Antibody Fv mutations against an Alphaproteobacteria carrier domain-containing protein

The target is a carrier domain-containing protein from Alphaproteobacteria, possibly a single domain of it.

Target sequence: MVGDGIDVETAVRGVLGDVLGLGDARTAALEPGTPLFGAMPELDSMAVAGLLTELEDRLGIIIDDDEVDGELLESFGALVAFAKAKVAKAA

Starting Fv, numbered sequentially along each chain: VH: QVQLVQSGAEVKKPGASVKVSCKAFGYTFTDHAMHWVRQAPGQGLEWVGWINPGRGRTRYAQKFQGRVTMTRDTSISTAYMELSRLRSDDTAVYYCARGDGLYPLGPLDYWGQGTMVTVSS VL: DIQMTQSPSSVSASVGDRVTIACQASQSISSLLNWYQQRPGKAPQLLIYKASTLQSGVPSRFSGSGSGTDFTLTINSLQPEDFATYYCQQSYSTPYTFGGGTKLEIK

Predicted complex (target, then binder):
């Protein structure tokens, strides 16, 4: 099943690094408290669609439009927690 | 240049319905959410709801749930808001406003000119 | 719902003055706070988004600051065209909610 043997945090980290073009150092430096939307210039309102599509593809999950808000995208930790919950339900 | 052009003023009796249109120009209509905001005379701004114009998905403020319907016609880049069972306190200017993206995360970057809806007996 | 409390409700000031408008959220909204200007008889216009980023075409005499729950709009060197009502608005969660507005009157 998608999600077995996949570290969700590692996948989310990779998606952010790839979609936003952060480079290896900035990608590795992401921590649970790292602020995302509103704080990172690379993550603007147009980039959010690409980010969420890539998360769906890599994790085999579906993200509904009405699940997307400031809480979801507040921090790296918040996004990881959301992704973990979605992966758990898809399993 | 982004522009939102709304339908003209409406006068309605209590219990009637009104449908306001908002035609979008100068951008890809399905790339940006459309929001509706109203302003009663001399009062502040109140969010009514939003629509994803590509998928047709909507969310409404709780006080309008069951009375408001937001739709769109992507072939003519036009959004609609219909409010039913009108009462006198629905008298307001109704604005459409574009989100800066598809999701309700950012500002309302461009606004229509507003449509006055007057509800009187 | 996130309540936005805006103060003062009105202010009277002279051309050239510095004016400060406060906005407080009932819970943390991160930096997802936007400011609008509404001139009499007109639709609102976006001034500032993400608390401190000026919208294109907005004069640099406007600035915004804050994060979490407390936010400020500042107008330096007030001009006659700044006569308007100003609204803060949070975009952290739906429903979007606005402050009550601050009417700026020029002496």
């Amino acid at each position: 099943m998608v999600g077995d043997g996949i570290d969700v945090e590692t996948a989310v980290r990779g998606v952010l690094g790839d979609v936003l073009g952060l480079g290896d150092a900035r990608t590795a430096a992401l921590e649970p408290g790292t602020p995302l939307f509103g704080a990172m210039p690379e993550l603007d309102s147009m980039a959010v669609a690409g980010l969420l599509t890539e998360l769906e593809d890599r994790l085999g999950i579906i993200i509904d439009d009405d699940e997307v808000d400031g809480e979801l995208l507040e921090s790296f930790g918040a996004l990881v927690a959301f992704a973990k919950a979605k992966v758990a339900k898809a399993a | 240049q982004v522009q939102l052009v709304q339908s003209g003023a409406e006068v309605k009796k209590p219990g009637a319905s009104v449908k306001v249109s908002c035609k979008a120009f100068g951008y890809t209509f399905t790339d940006h959410a459309m929001h509706w905001v109203r302003q009663a005379p001399g009062q502040g701004l109140e969010w009514v709801g939003w629509i994803n114009p590509g998928r047709g998905r909507t969310r409404y403020a709780q006080k309008f749930q069951g009375r408001v319907t937001m739709t769109r016609d992507t072939s003519i880049s036009t959004a609609y808001m219909e409010l039913s069972r009108l009462r006198s306190d629905d008298t307001a200017v109704y604005y459409c406003a574009r989100g800066d993206g598809l999701y309700p995360l950012g500002p309302l970057d461009y606004w229509g000119q507003g449509t006055m809806v007057t509800v009187s007996s | 719902d996130i309540q936005m409390t805006q103060s003062p409700s009105s202010v009277s000031a002279s051309v050239g003055d510095r004016v400060t408008i406060a906005c407080q959220a009932s819970q943390s909204i991160s930096s997802l706070l936007n400011w609008y200007q509404q001139r009499p008889g007109k639709a609102p216009q976006l001034l500032i988004y993400k608390a401190s980023t000026l919208q294109s075409g907005v004069p640099s005499r406007f600035s915004g600051s804050g994060s979490g729950t407390d936010f400020t709009l500042t107008i330096n060197s007030l001009q006659p065209e700044d006569f308007a009502t100003y609204y803060c608005q949070q975009s952290y969660s739906t429903p979007y909610t606005f402050g009550g507005g601050t009417k700026l009157e020029i002496k």

All structures and binding outcomes here are computed predictions, not measurements.

1. Light-chain Y92->W changes a CDR-L3 residue that lies against target G70, E71 and E74, hydrogen-bonding to E74 and, backbone to backbone, to G70. The variant ranks worse than the start, which remains the working design. Tryptophan keeps every contact except the E74 hydrogen bond, and its larger ring may fit this surface less comfortably.

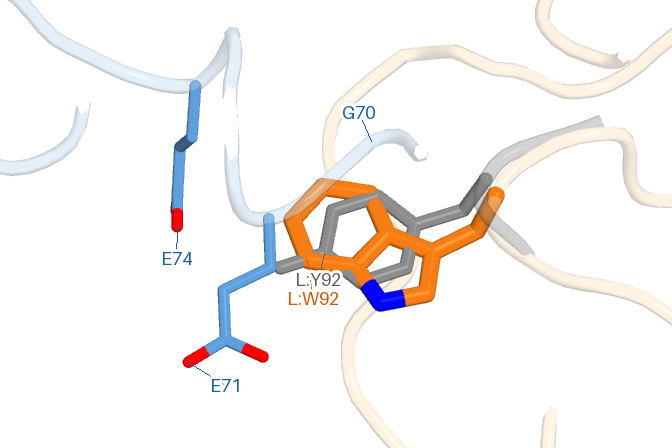
Light-chain Y92->W beside target G70, E71 and E74, with the old side chain gray, the new one orange and target residues blue. Here and below, any dashes link polar atoms that lie close in one sampled model; some don't hold up in repeat predictions, and the text doesn't count them.

2. Heavy-chain R55->K replaces a CDR-H2 arginine that forms a salt bridge with target D65. The mutation is predicted to be neutral and is not kept. Lysine only grazes D65, suggesting that this bridge contributes little.

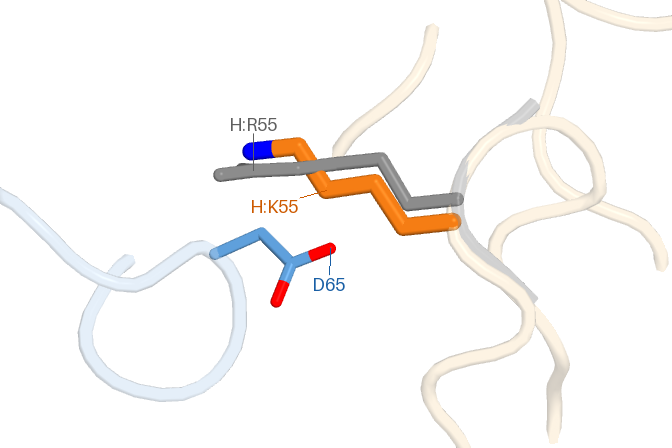
Heavy-chain R55->K beside target D65.

3. Light-chain L32->Y alters a CDR-L1 leucine resting on target F37. The modelled interaction gets weaker, so leucine stays. Tyrosine still meets F37 and adds packing and a hydrogen bond to the backbone at target G70. These added contacts do not explain the decline.

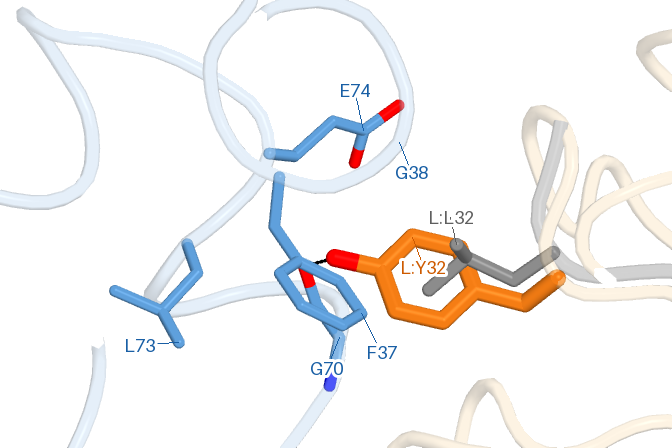
Light-chain L32->Y among target F37, G38, G70, L73 and E74.

4. Light-chain S31->N lengthens a CDR-L1 side chain that just brushes target G38. It is predicted to boost binding and enters the working design. Asparagine settles against G38 and hydrogen-bonds to its backbone. Glycine leaves its backbone accessible, and the amide probably supplies the reach that serine lacks.

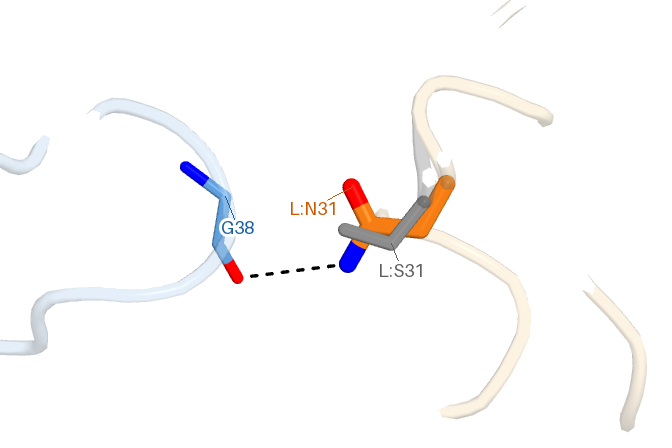
Light-chain S31->N beside target G38.

5. Heavy-chain L102->G removes a CDR-H3 side chain in marginal contact with target S45. The variant ranks about level with the working design and is set aside. Glycine's contact is equally faint, so the leucine apparently offers little to lose.

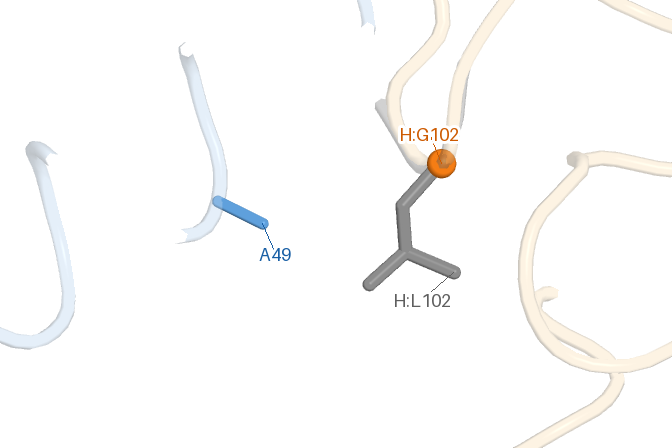
Heavy-chain L102->G near target A49.

6. Heavy-chain L105->I reshapes a CDR-H3 residue nestled among target F37, V48, V68, D69 and L73. The modelled interaction gets stronger, and the mutation is carried forward. Isoleucine retains all but V68 here, while heavy-chain R59 loses its hydrogen bond to the target D66 backbone. With no contact gained, a better shape match to this largely hydrophobic patch is a plausible but unproven reason.

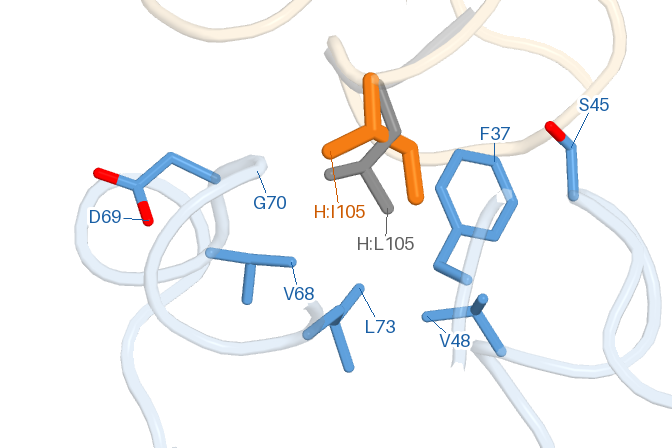
Heavy-chain L105->I among target F37, V48, V68, D69 and L73.

7. Light-chain N31->D puts an acid in place of the amide bonded to the target G38 backbone. The variant ranks far worse and is dropped. Aspartate loses the bond and scarcely reaches G38, although heavy-chain R59 regains target D66 and light-chain K50 meets target F37. A carboxylate cannot donate a hydrogen bond, and its charge probably suits this acidic target poorly.

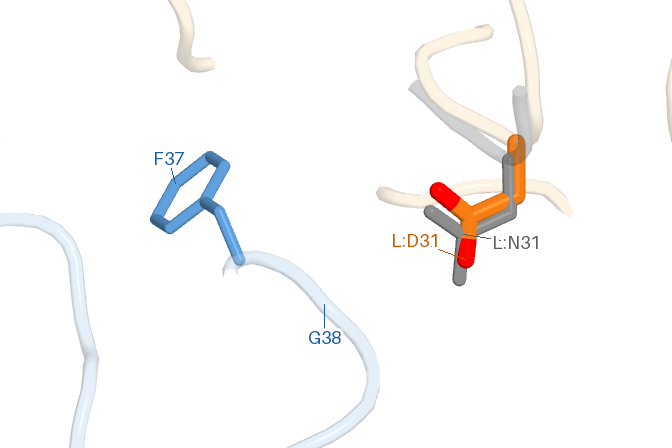
Light-chain N31->D beside target F37 and G38.

8. Heavy-chain G54->L + L102->P changes a CDR-H2 glycine with no stable target contact and a leucine that skims target S45 and A49. The pair is predicted to be beneficial, and both join the working design. L54 remains without a lasting contact, while P102 and heavy-chain H32 now lie against target M46 and light-chain Y92 gains packing on target E74. Proline may stiffen CDR-H3 and help cover the methionine, but neither mutation can be credited alone.

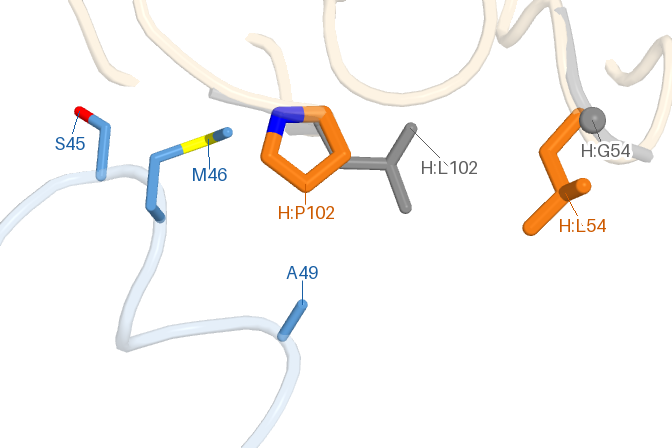
Heavy-chain G54->L + L102->P with target S45, M46 and A49.

9. Heavy-chain I105->L + light-chain N31->S restores the starting residues at the hydrophobic patch around target F37 and V48 and at the target G38 backbone. This is predicted to diminish binding, so I105 and N31 stay. Leucine touches the same residues as isoleucine, which by now also reaches target V68, but serine lets go of G38. Heavy-chain R59 recovers its bond to target D66. The outcome agrees with the earlier single mutations.

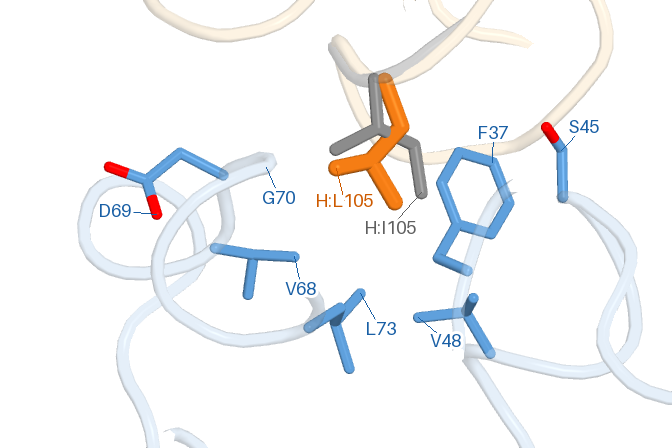
Heavy-chain I105->L among target F37, V48, V68, D69 and L73.

10. Heavy-chain I105->M + light-chain Y92->H alters the residue in that hydrophobic patch and the ring lying along target G70, E71 and E74. The modelled interaction gets much weaker, and neither is kept. Methionine trades target V68 for G70. Histidine keeps the hydrogen bonds and adds a backbone bond to E71, but stops packing against G70 and E74; light-chain T94 gains a bond to target D69. Extra hydrogen bonds seem not to offset the altered packing, though the two mutations' effects cannot be separated.

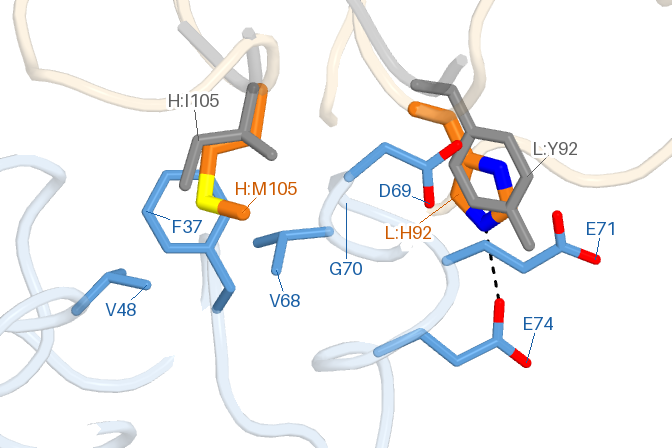
Heavy-chain I105->M + light-chain Y92->H with target F37, V48, V68, G70, E71 and E74.

11. Light-chain Y92->P puts proline where tyrosine covers target G70, E71 and E74. It is predicted to be strongly deleterious and is discarded. Only the backbone bond to G70 survives. Lost packing is a likely cause, perhaps compounded by proline's constraint on the loop.

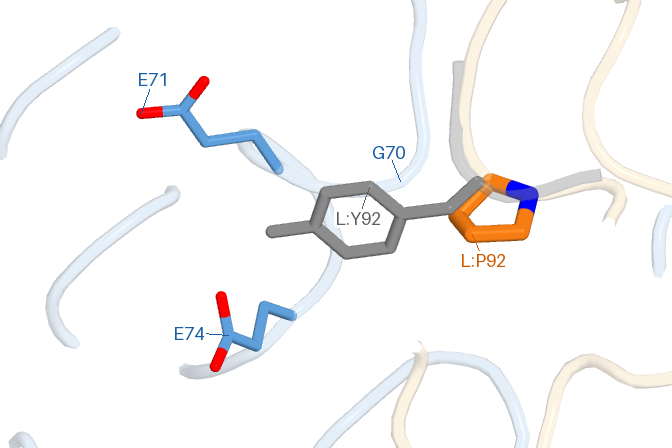
Light-chain Y92->P beside target G70, E71 and E74.

12. Light-chain Y92->L offers an aliphatic side chain to the same three target residues. The variant ranks far worse, leaving the working design unchanged. Leucine holds G70 and E71 but misses E74, and heavy-chain I105 slips off target V68. New contacts from light-chain S93 to target E71 and heavy-chain R59 to target D66 do not compensate. Hydrophobicity alone appears insufficient here.

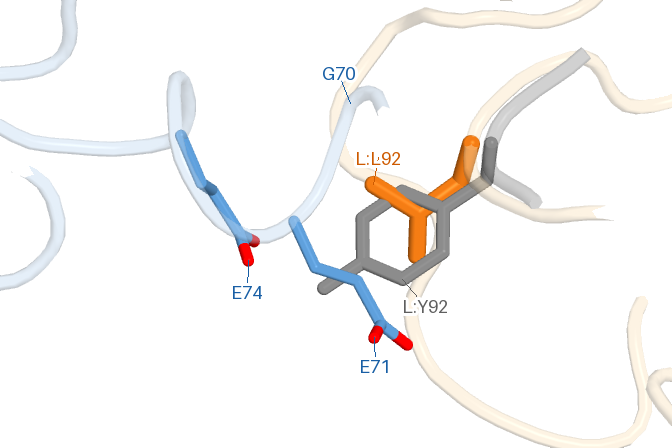
Light-chain Y92->L beside target G70, E71 and E74.

13. Light-chain Y92->F removes the hydroxyl from the tyrosine that hydrogen-bonds to target E74. Predicted binding is essentially unchanged, and tyrosine is retained. Phenylalanine loses that bond but preserves the other contacts with target G70, E71 and E74. This suggests that the ring matters more than the hydroxyl, and that tryptophan's drawback is size or shape.

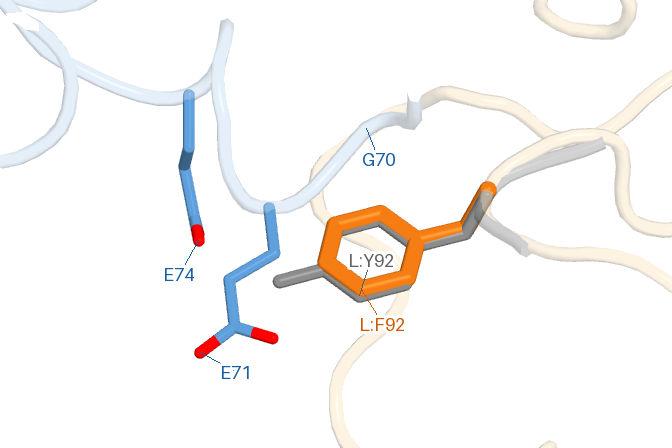
Light-chain Y92->F beside target G70, E71 and E74.

14. Heavy-chain D31->I + Y103->I changes a CDR-H1 residue touching target M46 and a CDR-H3 tyrosine spanning target V48, A49, L52, D65 and V68. The pair ranks worse and is not adopted. I31 still meets M46, but I103 reaches only V48 and V68. Heavy-chain P102 picks up A49, while heavy-chain I105 loses V68 and light-chain Y92 loses packing on target E74. The smaller footprint at 103 is a likely cause, although no variant isolates it.

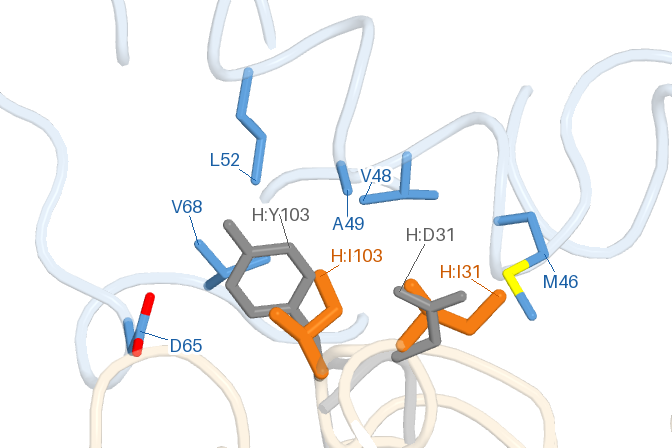
Heavy-chain D31->I + Y103->I with target M46, V48, A49, L52, D65 and V68.

15. Heavy-chain W50->Y swaps a CDR-H2 aromatic that has no persistent target contact. The prediction is neutral, and tryptophan stays. Tyrosine lightly brushes target D65, and heavy-chain P102 loses its contact with target M46. Both rings appear peripheral to the interface.

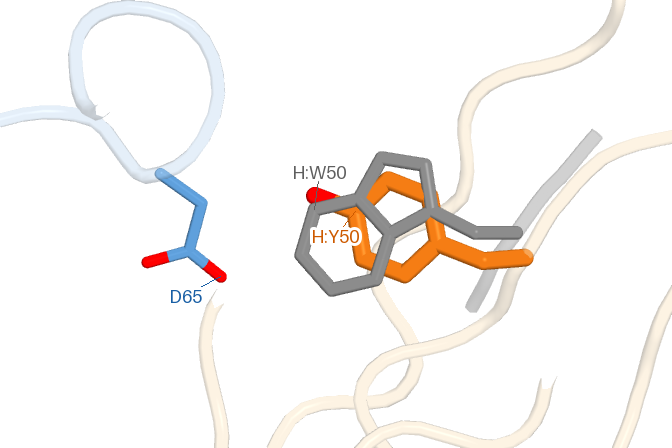
Heavy-chain W50->Y near target D65.

16. Light-chain Y92->D replaces the ring on target G70, E71 and E74 with a short acid. The modelled interaction gets weaker, and the mutation is dropped. Aspartate keeps only its backbone bond and packing with G70. Lost coverage and repulsion from the glutamates may both contribute, though the contacts do not explain why it costs less than leucine.

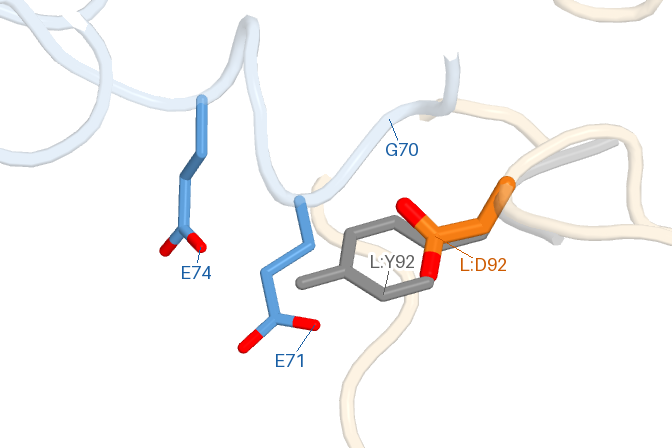
Light-chain Y92->D beside target G70, E71 and E74.

17. Heavy-chain I105->M + light-chain S30->N changes the isoleucine in the hydrophobic patch and a CDR-L1 serine resting on target E74. The pair is predicted to diminish binding sharply and is rejected. Methionine again exchanges target V68 for G70, asparagine hardly meets E74, and light-chain Y92 adds a backbone bond to target E71. Both methionine variants fare badly, hinting at a poor fit for its long, flexible chain, but each carries a second mutation.

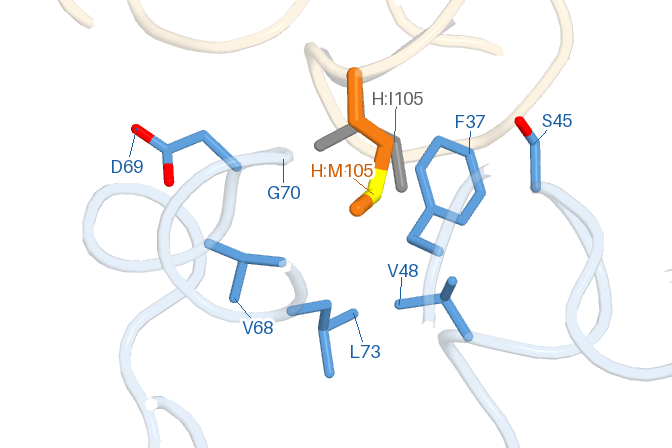
Heavy-chain I105->M among target F37, V48, V68, D69, G70 and L73.

18. Heavy-chain W50->R introduces a positive charge where tryptophan makes no lasting target contact. The variant ranks about the same and is not kept. Arginine forms a salt bridge with target D66, but heavy-chain R55 loses its bridge to target D65. Heavy-chain H32 and P102 leave target M46, with P102 meeting target A49 instead. The gains and losses may cancel.

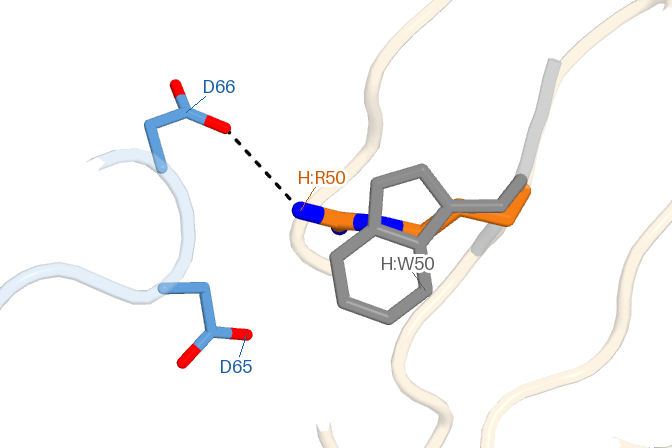
Heavy-chain W50->R beside target D65 and D66.

The best design carries heavy-chain G54->L + L102->P + L105->I and light-chain S31->N. It ranks far better than the start, and its interface is predicted with confidence.

Final Fv: VH: QVQLVQSGAEVKKPGASVKVSCKAFGYTFTDHAMHWVRQAPGQGLEWVGWINPLRGRTRYAQKFQGRVTMTRDTSISTAYMELSRLRSDDTAVYYCARGDGPYPIGPLDYWGQGTMVTVSS VL: DIQMTQSPSSVSASVGDRVTIACQASQSISNLLNWYQQRPGKAPQLLIYKASTLQSGVPSRFSGSGSGTDFTLTINSLQPEDFATYYCQQSYSTPYTFGGGTKLEIK

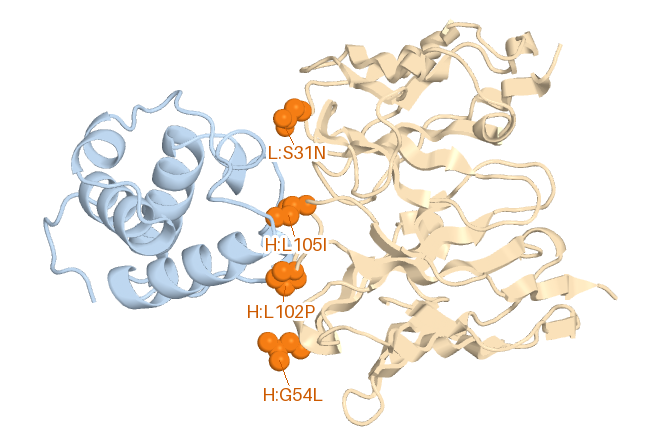
The final complex, with the target pale blue, the binder pale orange and side chains that differ from the start as orange spheres.

The predictions favor a binder whose CDR-H3 fits the hydrophobic surface around target F37, V48, V68 and L73. Isoleucine is preferred to leucine at heavy-chain 105, and a broad aromatic probably suits heavy-chain 103. Heavy-chain P102, beside target M46, is supported only together with heavy-chain L54. On the light chain, the models favor asparagine at 31 for the target G38 backbone, leucine over tyrosine at 32, and tyrosine or phenylalanine at 92 to cover target G70, E71 and E74. Heavy-chain N52, R55 and R57 meet target D65, but removing or relocating a salt bridge in this region makes little predicted difference.

The predictions argue against aspartate at light-chain 31 or 92, and against tryptophan, leucine or proline at 92. Methionine at heavy-chain 105 and isoleucine at heavy-chain 103 are suspect, on the evidence of paired mutations only. Overall, side-chain shape appears a better guide than the number of hydrogen bonds added.